Mutating a nanobody against TrkA

An arginine, with its long stem and positively charged tip, stands out among the hydrophobic side chains of a mostly helical site on TrkA, a Trk system potassium uptake protein from Gammaproteobacteria. The binder is a 121-residue nanobody. All structures and binding effects here are computed, and none is measured.

Target sequence: MRFVFLGTNTLTLATARMLLVEGCDVVLVEKSKARIDELSEQIECGFLHGDGSLPDVLEQADPGSTDALFALLNNERDNIIAALVARSLKFRRVILLVTAPEFEHICVELGLEDTVAPNRAVARHLVNMIRGEKSLELSAIIHADAEVFSFVAAESEAGPISELSLPKSTRIICLYRAGKLVLPDETDRIQVEDEIVVIIRSERLPALKKQLESRKDNGAAESDPGS

Starting nanobody: QVQLQESGGGVVGPGGSLRLACAFSGRISSILLEAWFRQTPGEERDFVAAIIRRNGVTSYGDFVEGRFTITRDNAKNTVNLQMNFLKPEDTADYYCAALVELGEDDLRFYWGQGTQVTVSS

Here is the predicted structure of the unmutated complex.
Amino acid sequence: MRFVFLGTNTLTLATARMLLVEGCDVVLVEKSKARIDELSEQIECGFLHGDGSLPDVLEQADPGSTDALFALLNNERDNIIAALVARSLKFRRVILLVTAPEFEHICVELGLEDTVAPNRAVARHLVNMIRGEKSLELSAIIHADAEVFSFVAAESEAGPISELSLPKSTRIICLYRAGKLVLPDETDRIQVEDEIVVIIRSERLPALKKQLESRKDNGAAESDPGS
Amino acid sequence: QVQLQESGGGVVGPGGSLRLACAFSGRISSILLEAWFRQTPGEERDFVAAIIRRNGVTSYGDFVEGRFTITRDNAKNTVNLQMNFLKPEDTADYYCAALVELGEDDLRFYWGQGTQVTVSS
Repeated sequence: MRFVFLGTNTLTLATARMLLVEGCDVVLVEKSKARIDELSEQIECGFLHGDGSLPDVLEQADPGSTDALFALLNNERDNIIAALVARSLKFRRVILLVTAPEFEHICVELGLEDTVAPNRAVARHLVNMIRGEKSLELSAIIHADAEVFSFVAAESEAGPISELSLPKSTRIICLYRAGKLVLPDETDRIQVEDEIVVIIRSERLPALKKQLESRKDNGAAESDPGS
Repeated sequence: QVQLQESGGGVVGPGGSLRLACAFSGRISSILLEAWFRQTPGEERDFVAAIIRRNGVTSYGDFVEGRFTITRDNAKNTVNLQMNFLKPEDTADYYCAALVELGEDDLRFYWGQGTQVTVSS
């Protein structure tokens, strides 16, 4: 596989190095010849001197043989411009970095749907760390229409697994009991303080969260008071 | 502030041509790109074409397939969409738009009122 990167910032170099370890071909497009000279001593890949927002420069990057172009520049305006140029040159795939929700919307309007929004993913992780909840958007194995979610069993969830009331389209994957994995069957029982791990349709996750929150309002369950 | 006014919509037979125009006024120096979109009632807006102000590069939605051409007349502050080989599926409201830089990290679309294109079978 062959990839083209615009610029040479930290995210670009980190991504490019990982792809090189996997045996992929990489080309870095960089405006500064001095920067290219410096990097050519550190990374064994292709370099293209020029402005990645210019069609002449990107055409030299060989759009027809490129599996994806990465526009991961710090300036989101430049990423949008470069993505439109790359699309006009028929790059098969263009991936661009966005950090603000309004910029995501602009990209969708322009038909630039392959976006990376790291601030939202990091923010969700930070909130989960504080709340003690574990909700993950998973890789190619579990697609975006499903989520893995975990919660700690209260008195209302304790008892035979067959009697556990969960929203439709929810399946128990496993339990953690005193830090140890339990792979339960229908004859097993849920104990208070078990960490129940489920897979659920993304559209149903709010209903599960609401069900769990209503037991907190009734004073039936202990949970982390920090949020 | 940017003001936009579309013109040139109408009714045409299949395989026909139309030329849409959009006049821009106000703070046009803050425009990053001009664009055309279309919308069928009850559907989301579709990207048709854009022209980047800085370098004149054009970009098109996949469905265009070389049938439409976006151009800019800097002297008149107008952007045109030449639409050739029109199909019934091209029937929609067509909107011109400007992506405007309002500040360092603030981009917004400004939209025209729309002009109807009807391709009758």

Numbering runs sequentially along each chain rather than by an antibody scheme. The arginine is target Arg77, which initially meets binder Leu32 and Glu101. Each variant is made from the current lead and compared with it, beginning with the starting design.

Leu33Met, in CDR1, has a strongly negative predicted effect. The leucine only grazes target Leu84, yet with the longer, more flexible methionine the complex cannot be modelled reliably. So light a contact does not explain the loss.

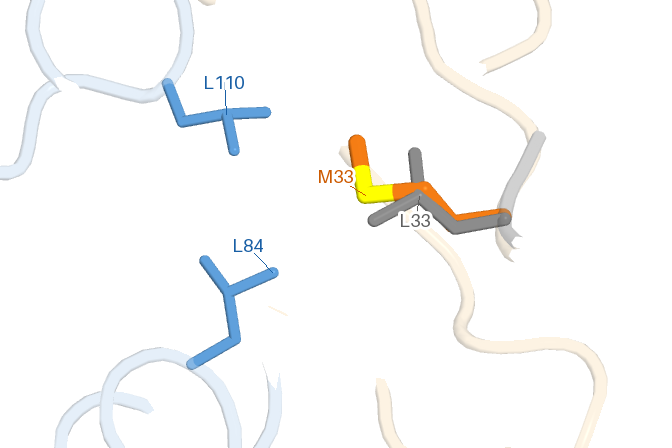
Leu33Met with target Leu84 and Leu110, with the old side chain gray, the new one orange and target residues blue. The close-ups each come from a single predicted structure, whose polar contacts are dashed; the text follows the consensus of the predictions, so the two can differ.

With Leu107Gln, in CDR3, predicted affinity falls sharply. The leucine rests against target Phe103 and Ile106, while the glutamine variant finds no dependable binding position. A polar amide is probably a poor match for this greasy surface.

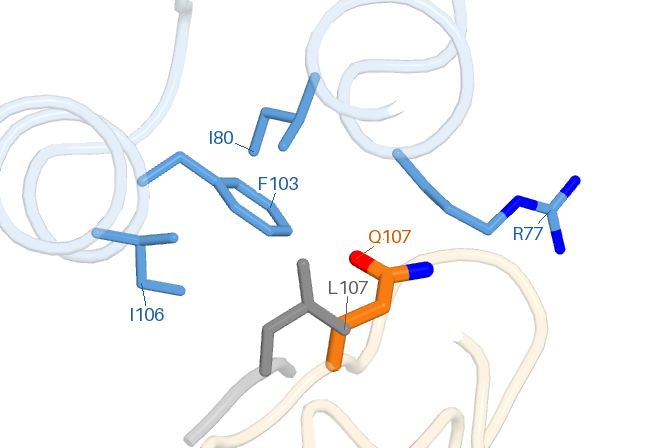
Leu107Gln with target Arg77, Ile80, Phe103 and Ile106.

Leu99Val, also in CDR3, lowers predicted affinity. Both side chains touch target Ile106, so no partner is lost. Valine is a carbon shorter and may fill the space less snugly.

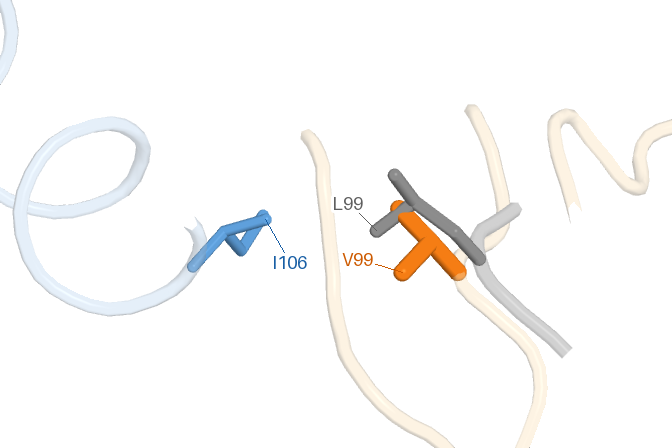
Leu99Val with target Ile106.

For Leu33Tyr, the predicted effect is strongly negative. The leucine's faint contact with target Leu84 gives way to a complex with no trustworthy arrangement. Since methionine also fares badly, this position may need leucine's compact shape, perhaps to support CDR1.

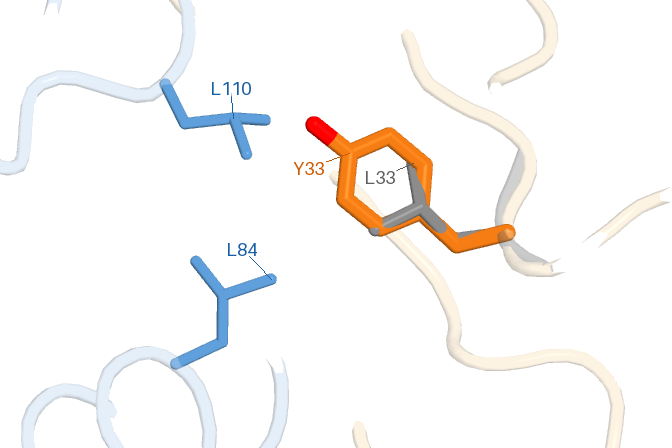
Leu33Tyr, laid onto the earlier design's pose, with target Leu84 and Leu110.

Asn55Trp, in CDR2, leaves predicted affinity about level and is not kept. The asparagine's hydrogen bond to the backbone of target Ser53 is replaced by ring packing against Ser53, Leu54, Pro55, Ile81 and Val85. The backbone of binder Thr58 gains a hydrogen bond to target Ser88, and binder Leu107 reaches Arg77. However, binder Leu32 loses target Ile81, and binder Ile52 and Ser59 both lose Leu84. The gains and losses appear to cancel.

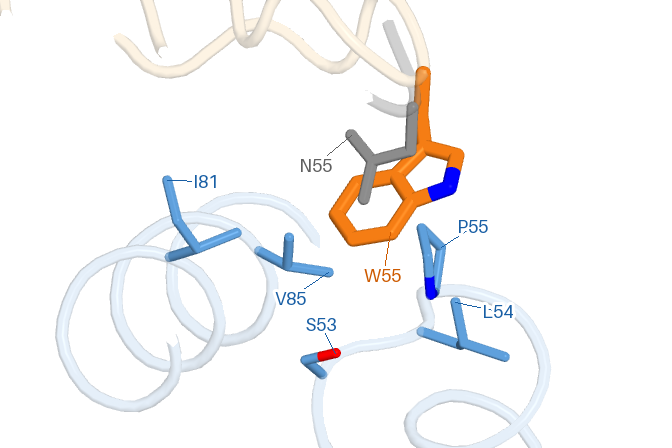
Asn55Trp with target Ser53, Leu54, Pro55, Ile81 and Val85.

Leu32Ile, in CDR1, raises predicted affinity and becomes the current lead. Isoleucine lies against target Arg77 and Ile81 just as leucine does, and binder Leu107 slips off target Ile106, so the contacts offer no clear explanation. Branching nearer the backbone may improve the fit or steady the loop.

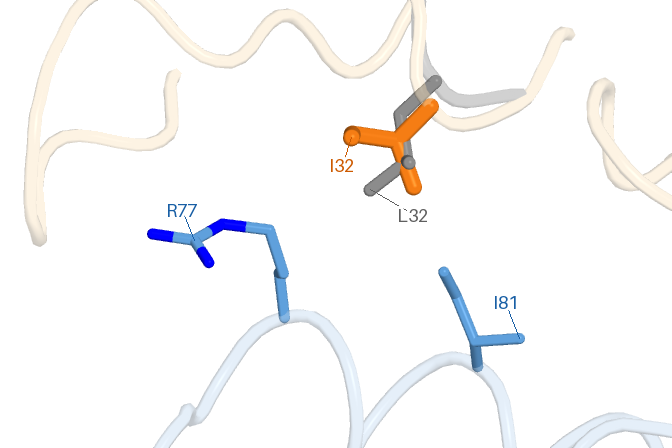
Leu32Ile with target Arg77 and Ile81.

Predicted affinity falls with Glu101Trp, in CDR3. The glutamate both leans on target Arg77 and forms a salt bridge with it, whereas tryptophan keeps only the packing. Binder Leu107 regains target Ile106, but that apparently does not make up for the missing charge pair.

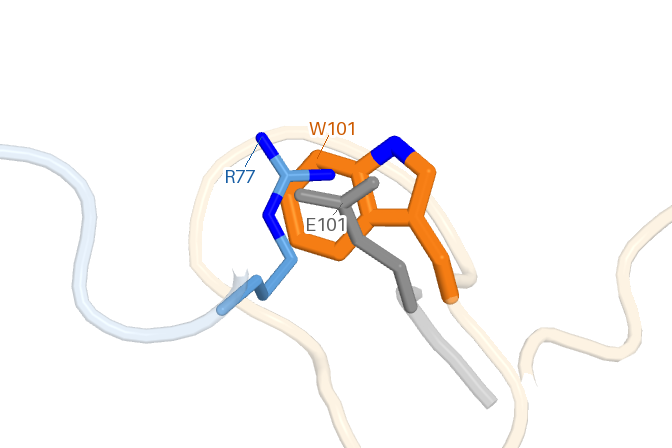
Glu101Trp with target Arg77.

The predicted effect of Leu107Met is roughly neutral, and leucine stays. In the current lead it touches target Arg77 and Phe103; methionine keeps both and adds Ile106. Set beside the glutamine result, this suggests that hydrophobic character matters more here than exact shape.

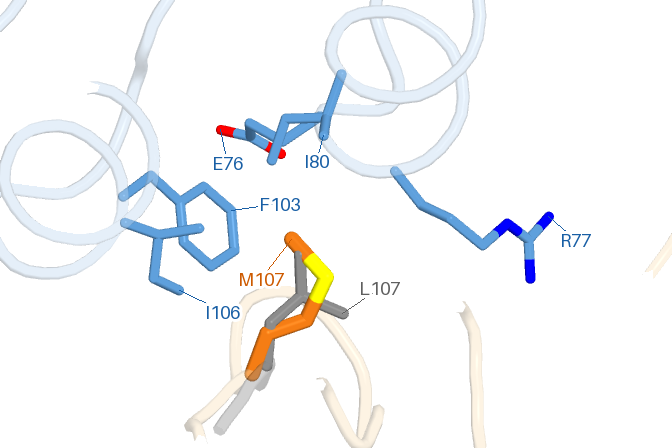
Leu107Met with target Glu76, Arg77, Ile80, Phe103 and Ile106.

Ile52Leu, in CDR2, has a negative predicted effect. Isoleucine sits firmly against target Ile81 and Leu84, while leucine merely brushes these and Val85. The two side chains are isomers, so the position of the branch probably decides how closely they meet the helix.

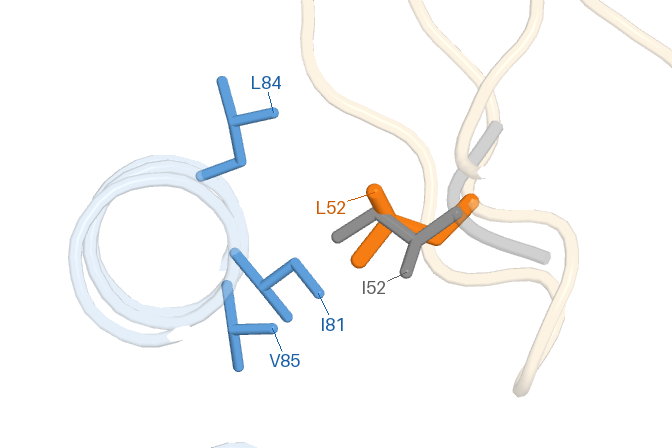
Ile52Leu with target Ile81, Leu84 and Val85.

With Arg54Pro, in CDR2, predicted affinity falls. In the current lead, this arginine hydrogen-bonds to target Ser53, forms a salt bridge with Asp78 and lies against Ile81. Proline has no lasting contact with the target, and neighboring binder Asn55 loses its hydrogen bond to the target Ser53 backbone. Proline's rigid ring may distort the loop.

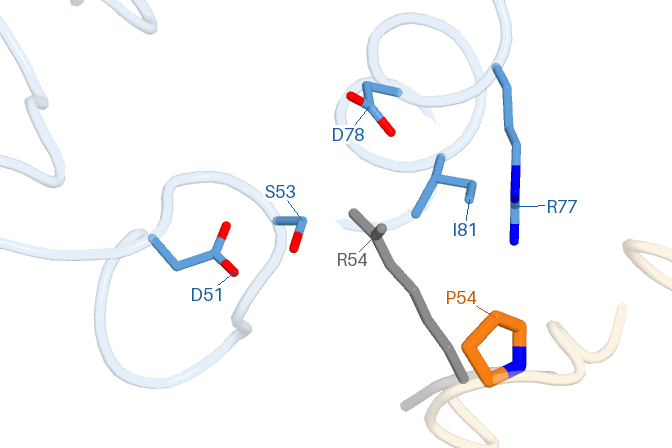
Arg54Pro with target Asp51, Ser53, Arg77, Asp78 and Ile81.

Arg54Ser has a positive predicted effect and is carried forward alongside Ile32. Serine also gives up the arginine's interactions with target Ser53, Asp78 and Ile81 and makes no stable replacement, so contacts do not explain the gain. Those interactions are evidently dispensable, which points to loop geometry as proline's likely problem. A small polar residue may preserve the loop while avoiding the cost of pinning down a long charged chain.

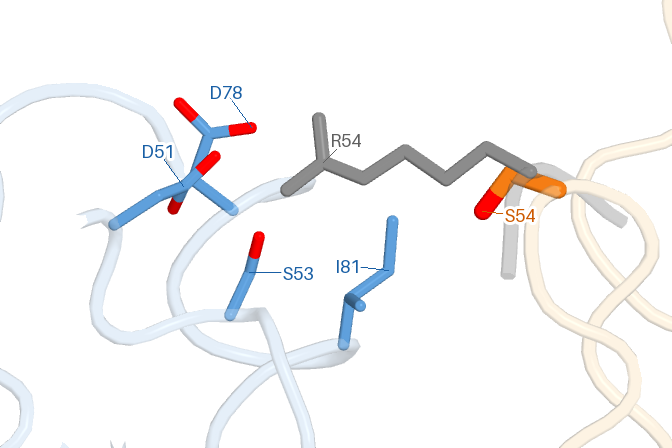
Arg54Ser with target Asp51, Ser53, Asp78 and Ile81.

Leu33Tyr, now made in the lead carrying Ile32 and Ser54, again lowers predicted affinity sharply. Here the leucine rests on target Leu110, and the tyrosine variant once more has no reliable modelled placement. The intolerance persists even though leucine's target partner has changed, consistent with a structural role.

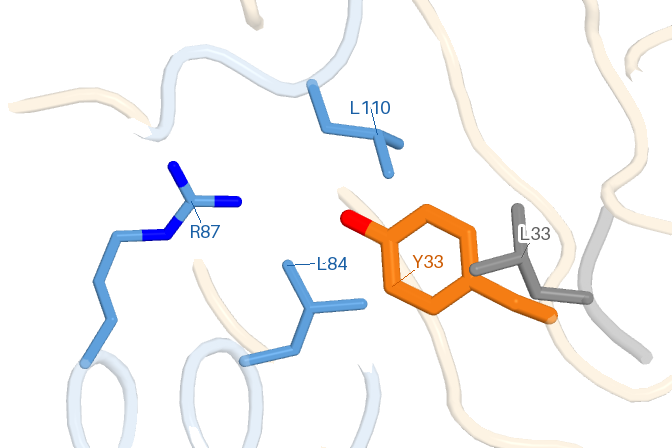
Leu33Tyr with target Leu84, Arg87 and Leu110.

Predicted affinity rises with Ser59Asp, in CDR2, and this variant becomes the current lead. Serine offers target Arg87 a hydrogen bond; aspartate packs against it and forms a salt bridge. Elsewhere, binder Leu99 picks up target Ile80 and binder Leu33 leaves Leu110. Pairing the arginine with an opposite charge is the likeliest source of the gain.

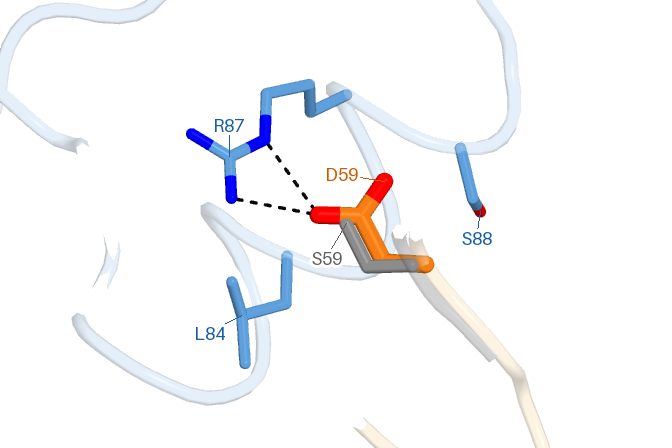
Ser59Asp with target Leu84, Arg87 and Ser88.

For Phe109Tyr, in CDR3, the predicted effect is negative. The phenylalanine contacts target Ile106, Glu109 and Leu110. Tyrosine retains Ile106 and Glu109 but loses Leu110, and binder Leu99 loses Ile80. Making room for the added hydroxyl may shift the ring and loosen the hydrophobic packing.

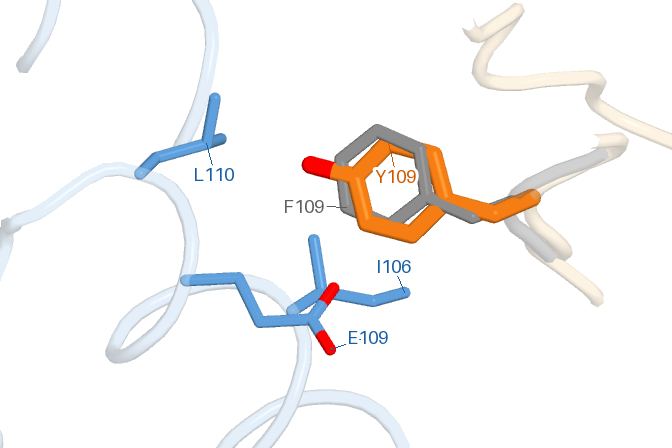
Phe109Tyr with target Ile106, Glu109 and Leu110.

Ile32Pro brings a large fall in predicted affinity. Proline still touches target Arg77 but no longer reaches Ile81. Although binder Leu33 gains target Leu84, binder Ile52 loses it, and binder Leu99 loses Ile80 and Ile106. Changes across all the CDRs suggest that a proline in CDR1 unsettles how the whole nanobody sits.

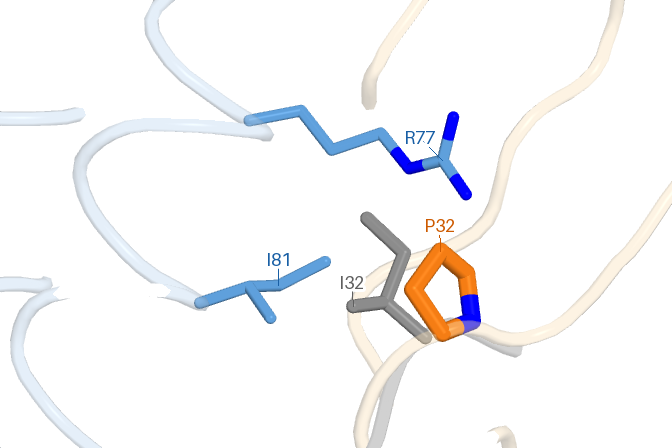
Ile32Pro with target Arg77 and Ile81.

The best design overall carries Leu32Ile, Arg54Ser and Ser59Asp. Its predicted affinity is far above that of the starting design, and its interface is modelled with confidence.

Final nanobody: QVQLQESGGGVVGPGGSLRLACAFSGRISSIILEAWFRQTPGEERDFVAAIIRSNGVTDYGDFVEGRFTITRDNAKNTVNLQMNFLKPEDTADYYCAALVELGEDDLRFYWGQGTQVTVSS

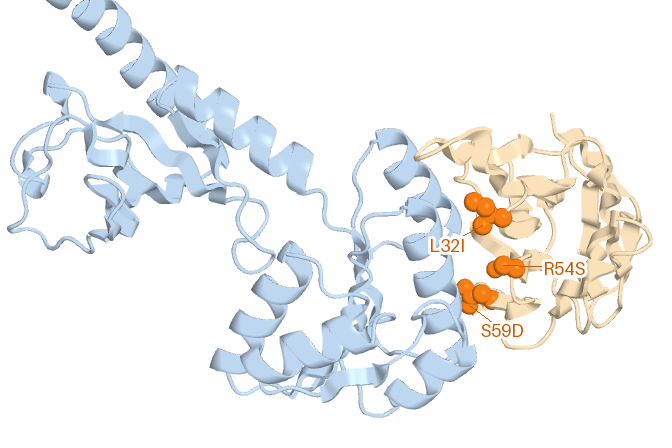
The final complex, with the target pale blue, the binder pale orange and the side chains that differ from the start as orange spheres.

The predictions favor a binder that covers this target's hydrophobic helical surface with closely fitting nonpolar side chains. Isoleucine is preferred to leucine at binder position 32, against target Arg77 and Ile81, and at position 52, against Ile81 and Leu84. Binder Leu99 suits target Ile80 and Ile106, leucine or methionine at 107 suits Phe103, and Phe109 suits Ile106 and Leu110. Binder Val57 also covers target Pro55 and Val85, and Phe47 meets Leu110, though neither is varied here.

Around this surface, the predictions favor acidic partners for the target's arginines: binder Glu101 for Arg77 and Asp59 for Arg87. Target Glu109 pairs with binder Arg45 and is flanked by Phe37 and Trp111, all untested framework positions. Binder Asp105 lies near target Glu76, a possible repulsion that is also untested. Position 54 needs no direct contact and does best with serine among the residues tried, while the broader packing of tryptophan at 55 brings no net predicted gain.

The predictions argue against replacing binder Leu33 with methionine or tyrosine, placing proline at 32 or 54, shortening Leu99, trading the charge of Glu101 for an aromatic ring, and adding polar groups at 107 or 109.